# Antibody Fv variants against a Camelineae TFIIS family protein

The target was a transcription elongation factor (TFIIS) family protein from Camelineae, or possibly one domain of it.

Target sequence: MAFSDDLPPPPRVNDHVKTRRNRKRRTIKTKQLEELISTATRAAHVARDKGFYIVSPEAIQCVEILRHMRTLPLNARLITKTDGLRVLLFLSKNGNPKIRSESKAVIDHWKSILHTKVH

Starting Fv, numbered sequentially along each chain: VH: QVQLVQSGAEVKKPGSSVKVSCKASGGTFNDYGVHWVRQAPGQGLEWMGIIGIVDGETYYNQRFKGRVTITADESTSTAYMELSSLRSEDTAVYYCARGSDSYSSVHALAVWGQGTLVTVSS VL: DIVMTQTPLSLSVTPGQPASISCRSSQSLDLTAGYTYLHWYLQKPGQSPQLLIYEVSNRFSGVPDRFSGSGSGTDFTLKISRVEAEDVGVYYCMQSLQYPRTFGQGTKLEIK

Modelled complex:
Amino acid sequence: MAFSDDLPPPPRVNDHVKTRRNRKRRTIKTKQLEELISTATRAAHVARDKGFYIVSPEAIQCVEILRHMRTLPLNARLITKTDGLRVLLFLSKNGNPKIRSESKAVIDHWKSILHTKVH
Amino acid sequence: QVQLVQSGAEVKKPGSSVKVSCKASGGTFNDYGVHWVRQAPGQGLEWMGIIGIVDGETYYNQRFKGRVTITADESTSTAYMELSSLRSEDTAVYYCARGSDSYSSVHALAVWGQGTLVTVSS
Amino acid sequence: DIVMTQTPLSLSVTPGQPASISCRSSQSLDLTAGYTYLHWYLQKPGQSPQLLIYEVSNRFSGVPDRFSGSGSGTDFTLKISRVEAEDVGVYYCMQSLQYPRTFGQGTKLEIK
Repeated sequence: MAFSDDLPPPPRVNDHVKTRRNRKRRTIKTKQLEELISTATRAAHVARDKGFYIVSPEAIQCVEILRHMRTLPLNARLITKTDGLRVLLFLSKNGNPKIRSESKAVIDHWKSILHTKVH
Repeated sequence: QVQLVQSGAEVKKPGSSVKVSCKASGGTFNDYGVHWVRQAPGQGLEWMGIIGIVDGETYYNQRFKGRVTITADESTSTAYMELSSLRSEDTAVYYCARGSDSYSSVHALAVWGQGTLVTVSS
Repeated sequence: DIVMTQTPLSLSVTPGQPASISCRSSQSLDLTAGYTYLHWYLQKPGQSPQLLIYEVSNRFSGVPDRFSGSGSGTDFTLKISRVEAEDVGVYYCMQSLQYPRTFGQGTKLEIK
């Protein structure tokens, strides 16, 4: 239920600019991304039904996960495998205004990743 | 143990408006959306809309476009549904309902008011 | 709008016998694994609707264990293992995946 504990370790001194870039290019695990998507989606639905036009702990959690997903080192295969764009498209139409906006930002970022793969 | 108590039955003429109240007691009012659902005689349930209590945001079923207004008064823990331009087809029992504060059951309508019969006749 | 279709619309059952009610949605009520946005209600004669089962298979507080729900995607079933006189009324399924919320047409259960 919590986020995966498979976060990469902090980089080491002096070689870390290149090591940090290489580590940032490593993808997260499929299950880790699936858990983030599922948790954000459930939090959005709970926030919606608790009077979804107010900021609730669940709405905050959803926004935080969406912002985190924009920063993840993802590739086209992982985005496609998790079917994450379908879920994000749903949230961009059915979430509260902030969730809709943040969902659109993730969609735009992920589409950019997918475009580099097409060619 | 939240209870929803609605205002009494009303008889209205076509073309007029009705405003039904729904008062919550015994629980937290502000954190839960209040839904309105109606049921014409011998018919099924029809969802009309929801209001988020604190920010007053609403979503309406488009079948009622322009005729339904849902409001709330936090100070009295009361939600209201107003239906305008009444027709005989609007004769129905009108219910308010809300979810439970359980994370798993918040999406279900766990708490219902007793219903308010609105009769529209000339 | 998500269309919910119940079958049968009417059911007459001898006490002690099982009953089964089907609900079909026009689109999947699963968005992600682990959550399905389908609920069941009973409206007894002269009463407000009451929640029986939420998210397919979870019995709400106070609901007897003779009631069970199952299904996924677009196909859902409510079962009553042994019908009792107090089970008389109209049963509705409802989806909570999106607004507007939508109900099935209702299934009237009567005792023979």

All structures and binding outcomes described here were predicted computationally, and none was measured.

(1) The first mutant carried heavy V106P in CDR-H3, where valine had rested against target Val46, Asp49 and Lys50. It ranked worse, and the starting design remained the running best. The complex could not be modelled reliably. Proline may have distorted the loop or disturbed the packing that valine supplied.

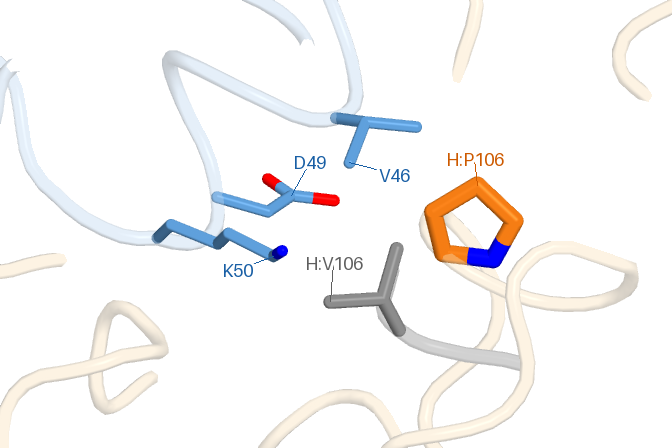
Heavy V106P is shown with the old side chain in gray, the new one in orange, and target Val46, Asp49 and Lys50 in blue. The close-ups each come from a single predicted structure, whose polar contacts are dashed; the text follows the consensus of the predictions, so the two can differ.

(2) Light L31E replaced a CDR-L1 leucine that touched target Thr41, Val87 and Phe90 and hydrogen-bonded through its backbone to Arg86. The result was a predicted loss, and leucine was retained. No dependable binding geometry emerged, probably because a carboxylate could not reproduce leucine's fit on this largely nonpolar patch.

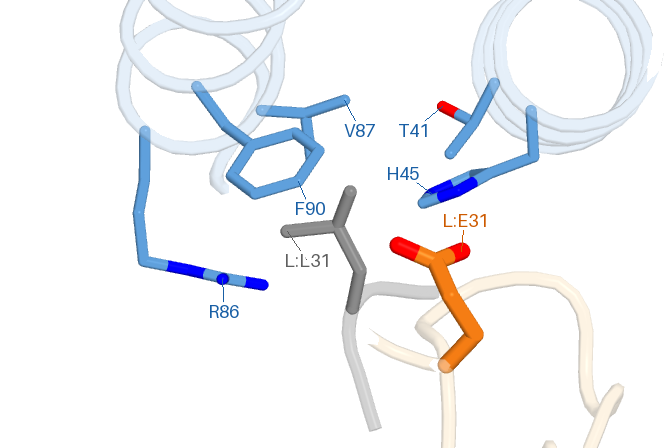
Light L31E is shown with target Thr41, His45, Arg86, Val87 and Phe90.

(3) Light A33K lengthened a CDR-L1 residue that had only grazed target Ser38. The modelled interaction got stronger, and this mutant became the running best. Lysine formed a salt bridge with target Glu34, while its backbone hydrogen-bonded to Ser38. Its length and positive charge likely recruited an acidic group that alanine could not engage.

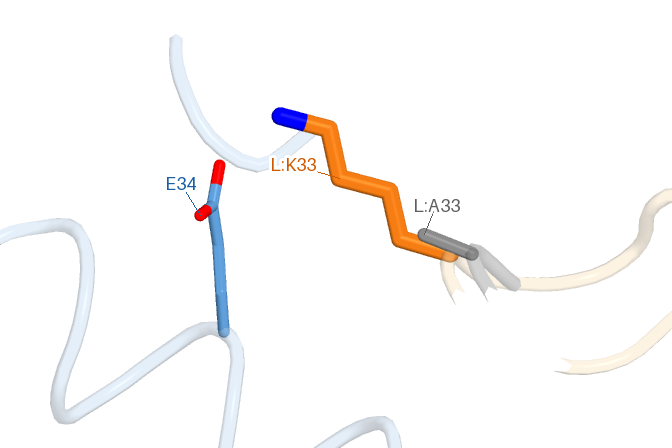
Light A33K is shown beside target Glu34.

(4) Light T32Y altered the neighboring threonine, which lay against target Ser38, Thr41 and Val87. The ranking was essentially unchanged, and the mutation was not kept. Tyrosine contacted target Glu34, Ile37, Ser38 and Val87 and hydrogen-bonded to the Thr82 backbone. However, light Leu31 lost its contact with target Val87, which may have offset the additions.

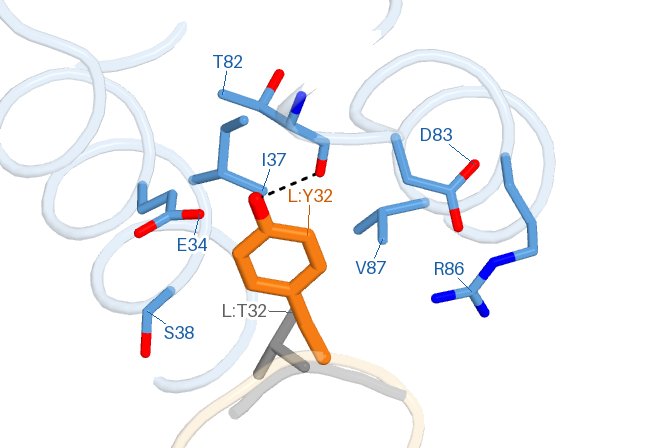
Light T32Y is shown among target residues including Glu34, Ile37, Ser38, Thr82 and Val87.

(5) In CDR-L3, light R101K replaced an arginine that formed a salt bridge with target Asp49 while lying near the positively charged Arg48. This mutant ranked better and was carried forward. Lysine kept both the bridge and the like-charge neighbor, so the contacts did not explain the improvement.

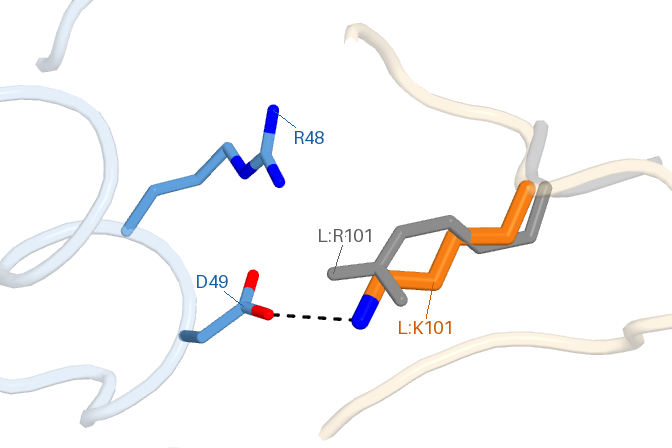
Light R101K is shown with target Arg48 and Asp49.

(6) Light G34K added a side chain at a CDR-L1 position that had no consistent contact with the target. A predicted gain followed, and the mutation joined the running best. The new lysine made a salt bridge with target Glu35, probably extending the charge complementarity already established at the adjacent Glu34.

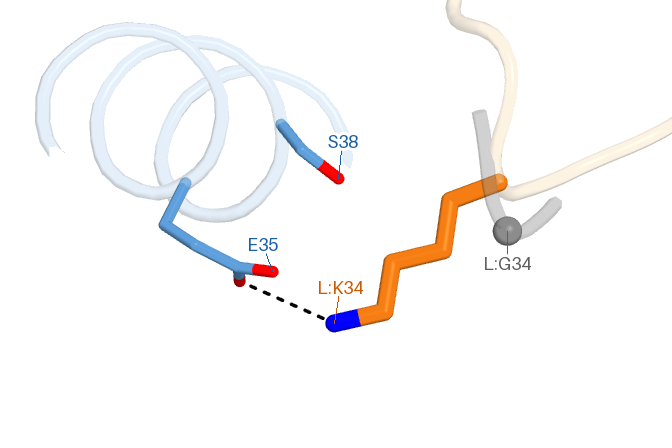
Light G34K is shown with target Glu35 and Ser38.

(7) Heavy D31G removed a CDR-H1 side chain at a position that just brushed target Lys50. The modelled interaction held steady, and aspartate stayed. Glycine's contact with that lysine was similarly marginal, suggesting that the acidic group had contributed little despite the opposite charge nearby.

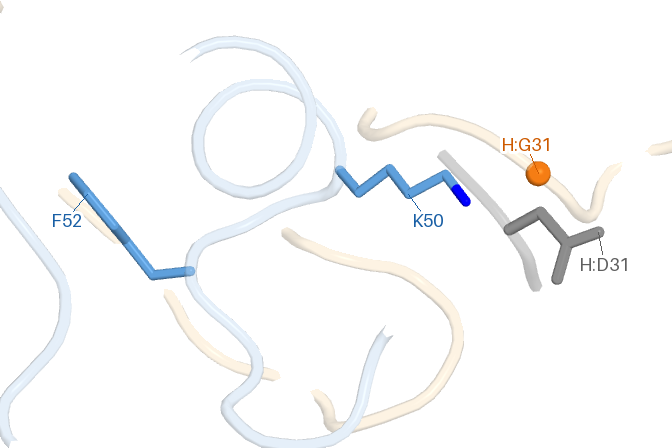
Heavy D31G is shown with target Lys50 and Phe52.

(8) Light L31K changed the leucine that sat against target Thr41, Val87 and Phe90, with its backbone bonded to Arg86. The mutant ranked far worse and was set aside. It could not be placed on the target with confidence. As with glutamate, a charged group probably suited the nonpolar patch poorly, and repulsion from target Arg86 may have added to the cost.

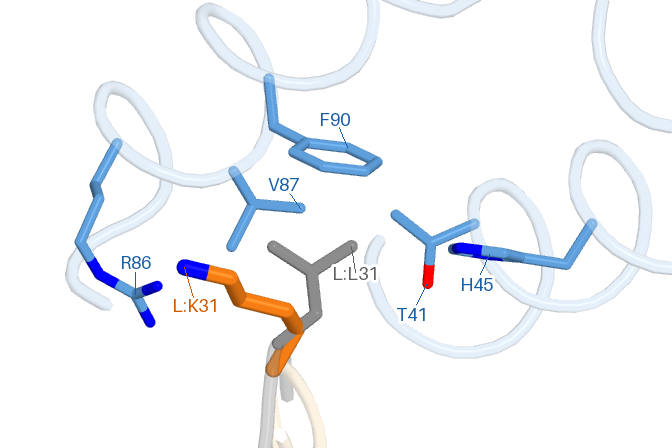
Light L31K is overlaid on the earlier design's pose, with target Thr41, His45, Arg86, Val87 and Phe90.

(9) Light Y37N exchanged a CDR-L1 tyrosine that leaned on target His45 for asparagine. The modelled interaction got weaker, leaving the running best as it was. Asparagine hydrogen-bonded to target His45, which also gained contacts from light Leu31 and Tyr35. Meanwhile, light Leu31 lost touch with target Val87, and light Lys34 lost its bridge to target Glu35. The aromatic ring may therefore have helped to position the whole loop.

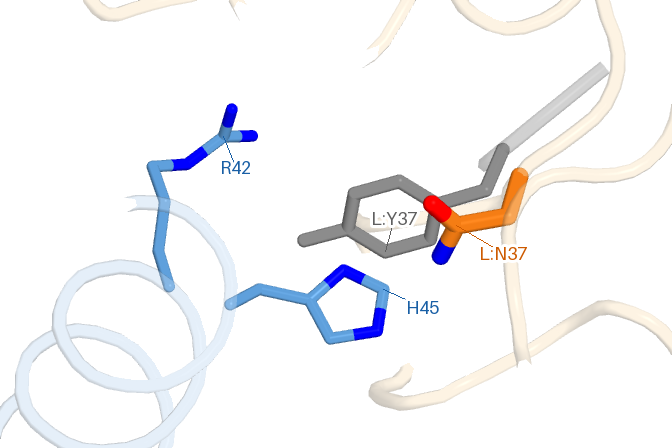
Light Y37N is shown with target Arg42 and His45.

(10) Light S96T added a methyl group to a CDR-L3 residue whose backbone hydrogen-bonded to target Arg48. It ranked about level with the running best and was not adopted. Threonine made the same bond, as might be expected for a contact involving the main chain.

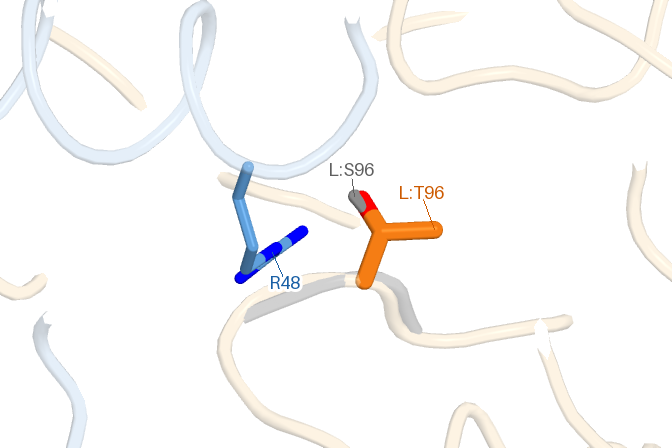
Light S96T is shown beside target Arg48.

(11) Light L31W put an aromatic side chain in place of the leucine that contacted target Thr41, Arg86, Val87 and Phe90. The predicted loss was large, and leucine again stayed. Tryptophan packed against those residues and target His45, and hydrogen-bonded to Thr41. Light Thr32 gained a hydrogen bond to target Ser38, and light Lys101 no longer lay near target Arg48. However, packing was lost between light Thr32 and target Val87, and between light Leu97 and target Phe90. The bulky ring likely crowded its neighbors, implying that size mattered here as well as nonpolar character.

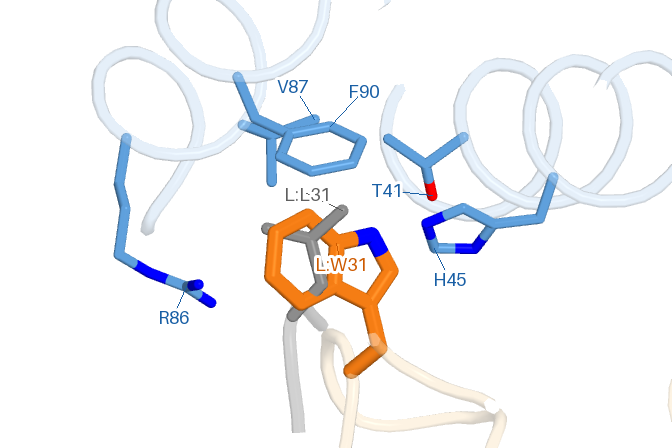
Light L31W is shown with target Thr41, His45, Arg86, Val87 and Phe90.

(12) In CDR-H3, heavy H107T replaced a histidine that touched target His45 and Val46 and hydrogen-bonded to Asp49. This brought a predicted gain and a new running best. Threonine settled against target His45 and Asp49 without that bond, and the heavy Tyr103 backbone gained a hydrogen bond to target Arg42. The smaller side chain may have let the loop sit more favorably along the helix.

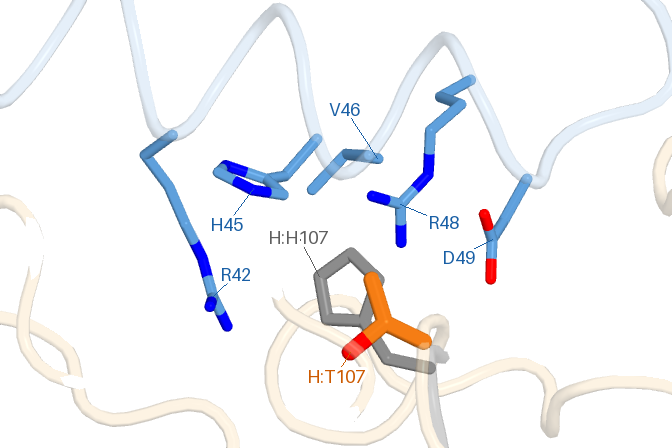
Heavy H107T is shown with target Arg42, His45, Val46, Arg48 and Asp49.

(13) Light Y99M replaced a CDR-L3 tyrosine that lay along target Arg48 and hydrogen-bonded to its backbone, its side chain and Asp49. There was no appreciable change in rank, so tyrosine was retained. Methionine preserved the packing without the hydrogen bonds. A main-chain hydrogen bond appeared between heavy Ile53 and target Gly51, while light Lys33 lost its bridge to target Glu34. These changes may have balanced out, or packing may have been tyrosine's chief contribution.

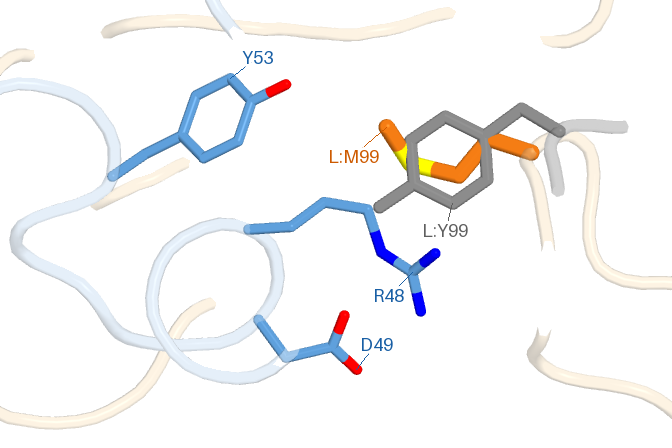
Light Y99M is shown with target Arg48, Asp49 and Tyr53.

(14) Heavy N30S shortened a CDR-H1 residue in glancing contact with target Phe52. The predicted effect was neutral, and the mutation was dropped. Serine made no persistent target contact, suggesting that this peripheral position contributed little.

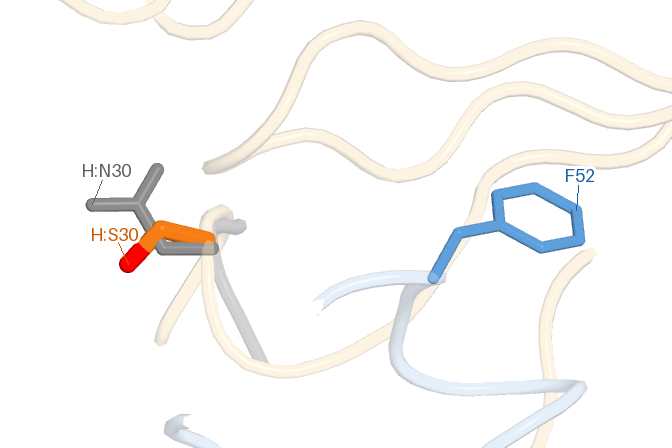
Heavy N30S is shown with target Phe52.

The best design overall was mutant 12, which combined light A33K, G34K and R101K with heavy H107T. It ranked far better than the start, and its interface was predicted with confidence.

Final Fv: VH: QVQLVQSGAEVKKPGSSVKVSCKASGGTFNDYGVHWVRQAPGQGLEWMGIIGIVDGETYYNQRFKGRVTITADESTSTAYMELSSLRSEDTAVYYCARGSDSYSSVTALAVWGQGTLVTVSS VL: DIVMTQTPLSLSVTPGQPASISCRSSQSLDLTKKYTYLHWYLQKPGQSPQLLIYEVSNRFSGVPDRFSGSGSGTDFTLKISRVEAEDVGVYYCMQSLQYPKTFGQGTKLEIK

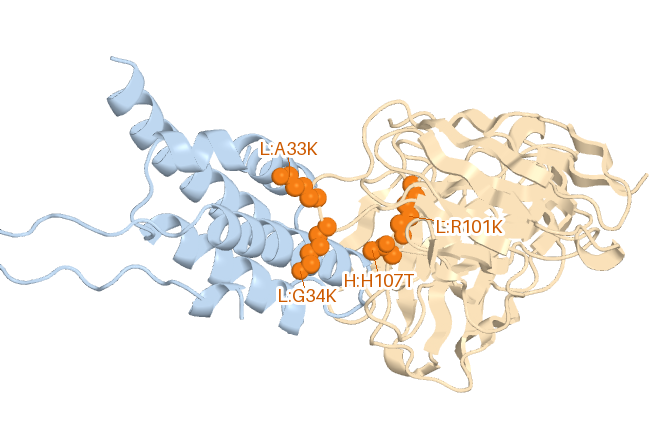
The final complex is shown with the target in pale blue, the binder in pale orange, and side chains that differ from the start as orange spheres.

Taken together, the predictions favored a medium-sized nonpolar leucine at light 31 against target Thr41, Val87 and Phe90, and an aromatic ring at light 37 against target His45. They favored lysines at light 33 and 34, opposite target Glu34 and Glu35. Around target Val46 and Asp49, they preferred valine to proline at heavy 106, threonine to histidine at heavy 107, and lysine to arginine at light 101. Either tyrosine or methionine served at light 99 against target Arg48. The modelled interface also included heavy Tyr103 and light Tyr35 and Glu55 around target Arg42, and CDR-H2 against target Phe52 and Tyr53, although these binder positions were not varied.

The changes most disfavored by the predictions were lysine and tryptophan at light 31, followed by glutamate there, asparagine at light 37 and proline at heavy 106. The mutations tried at heavy 30 and 31 and light 32 and 96 made little difference. Pairing charges from previously underused positions gave predicted gains, whereas larger rings that added contacts at their neighbors' expense did not.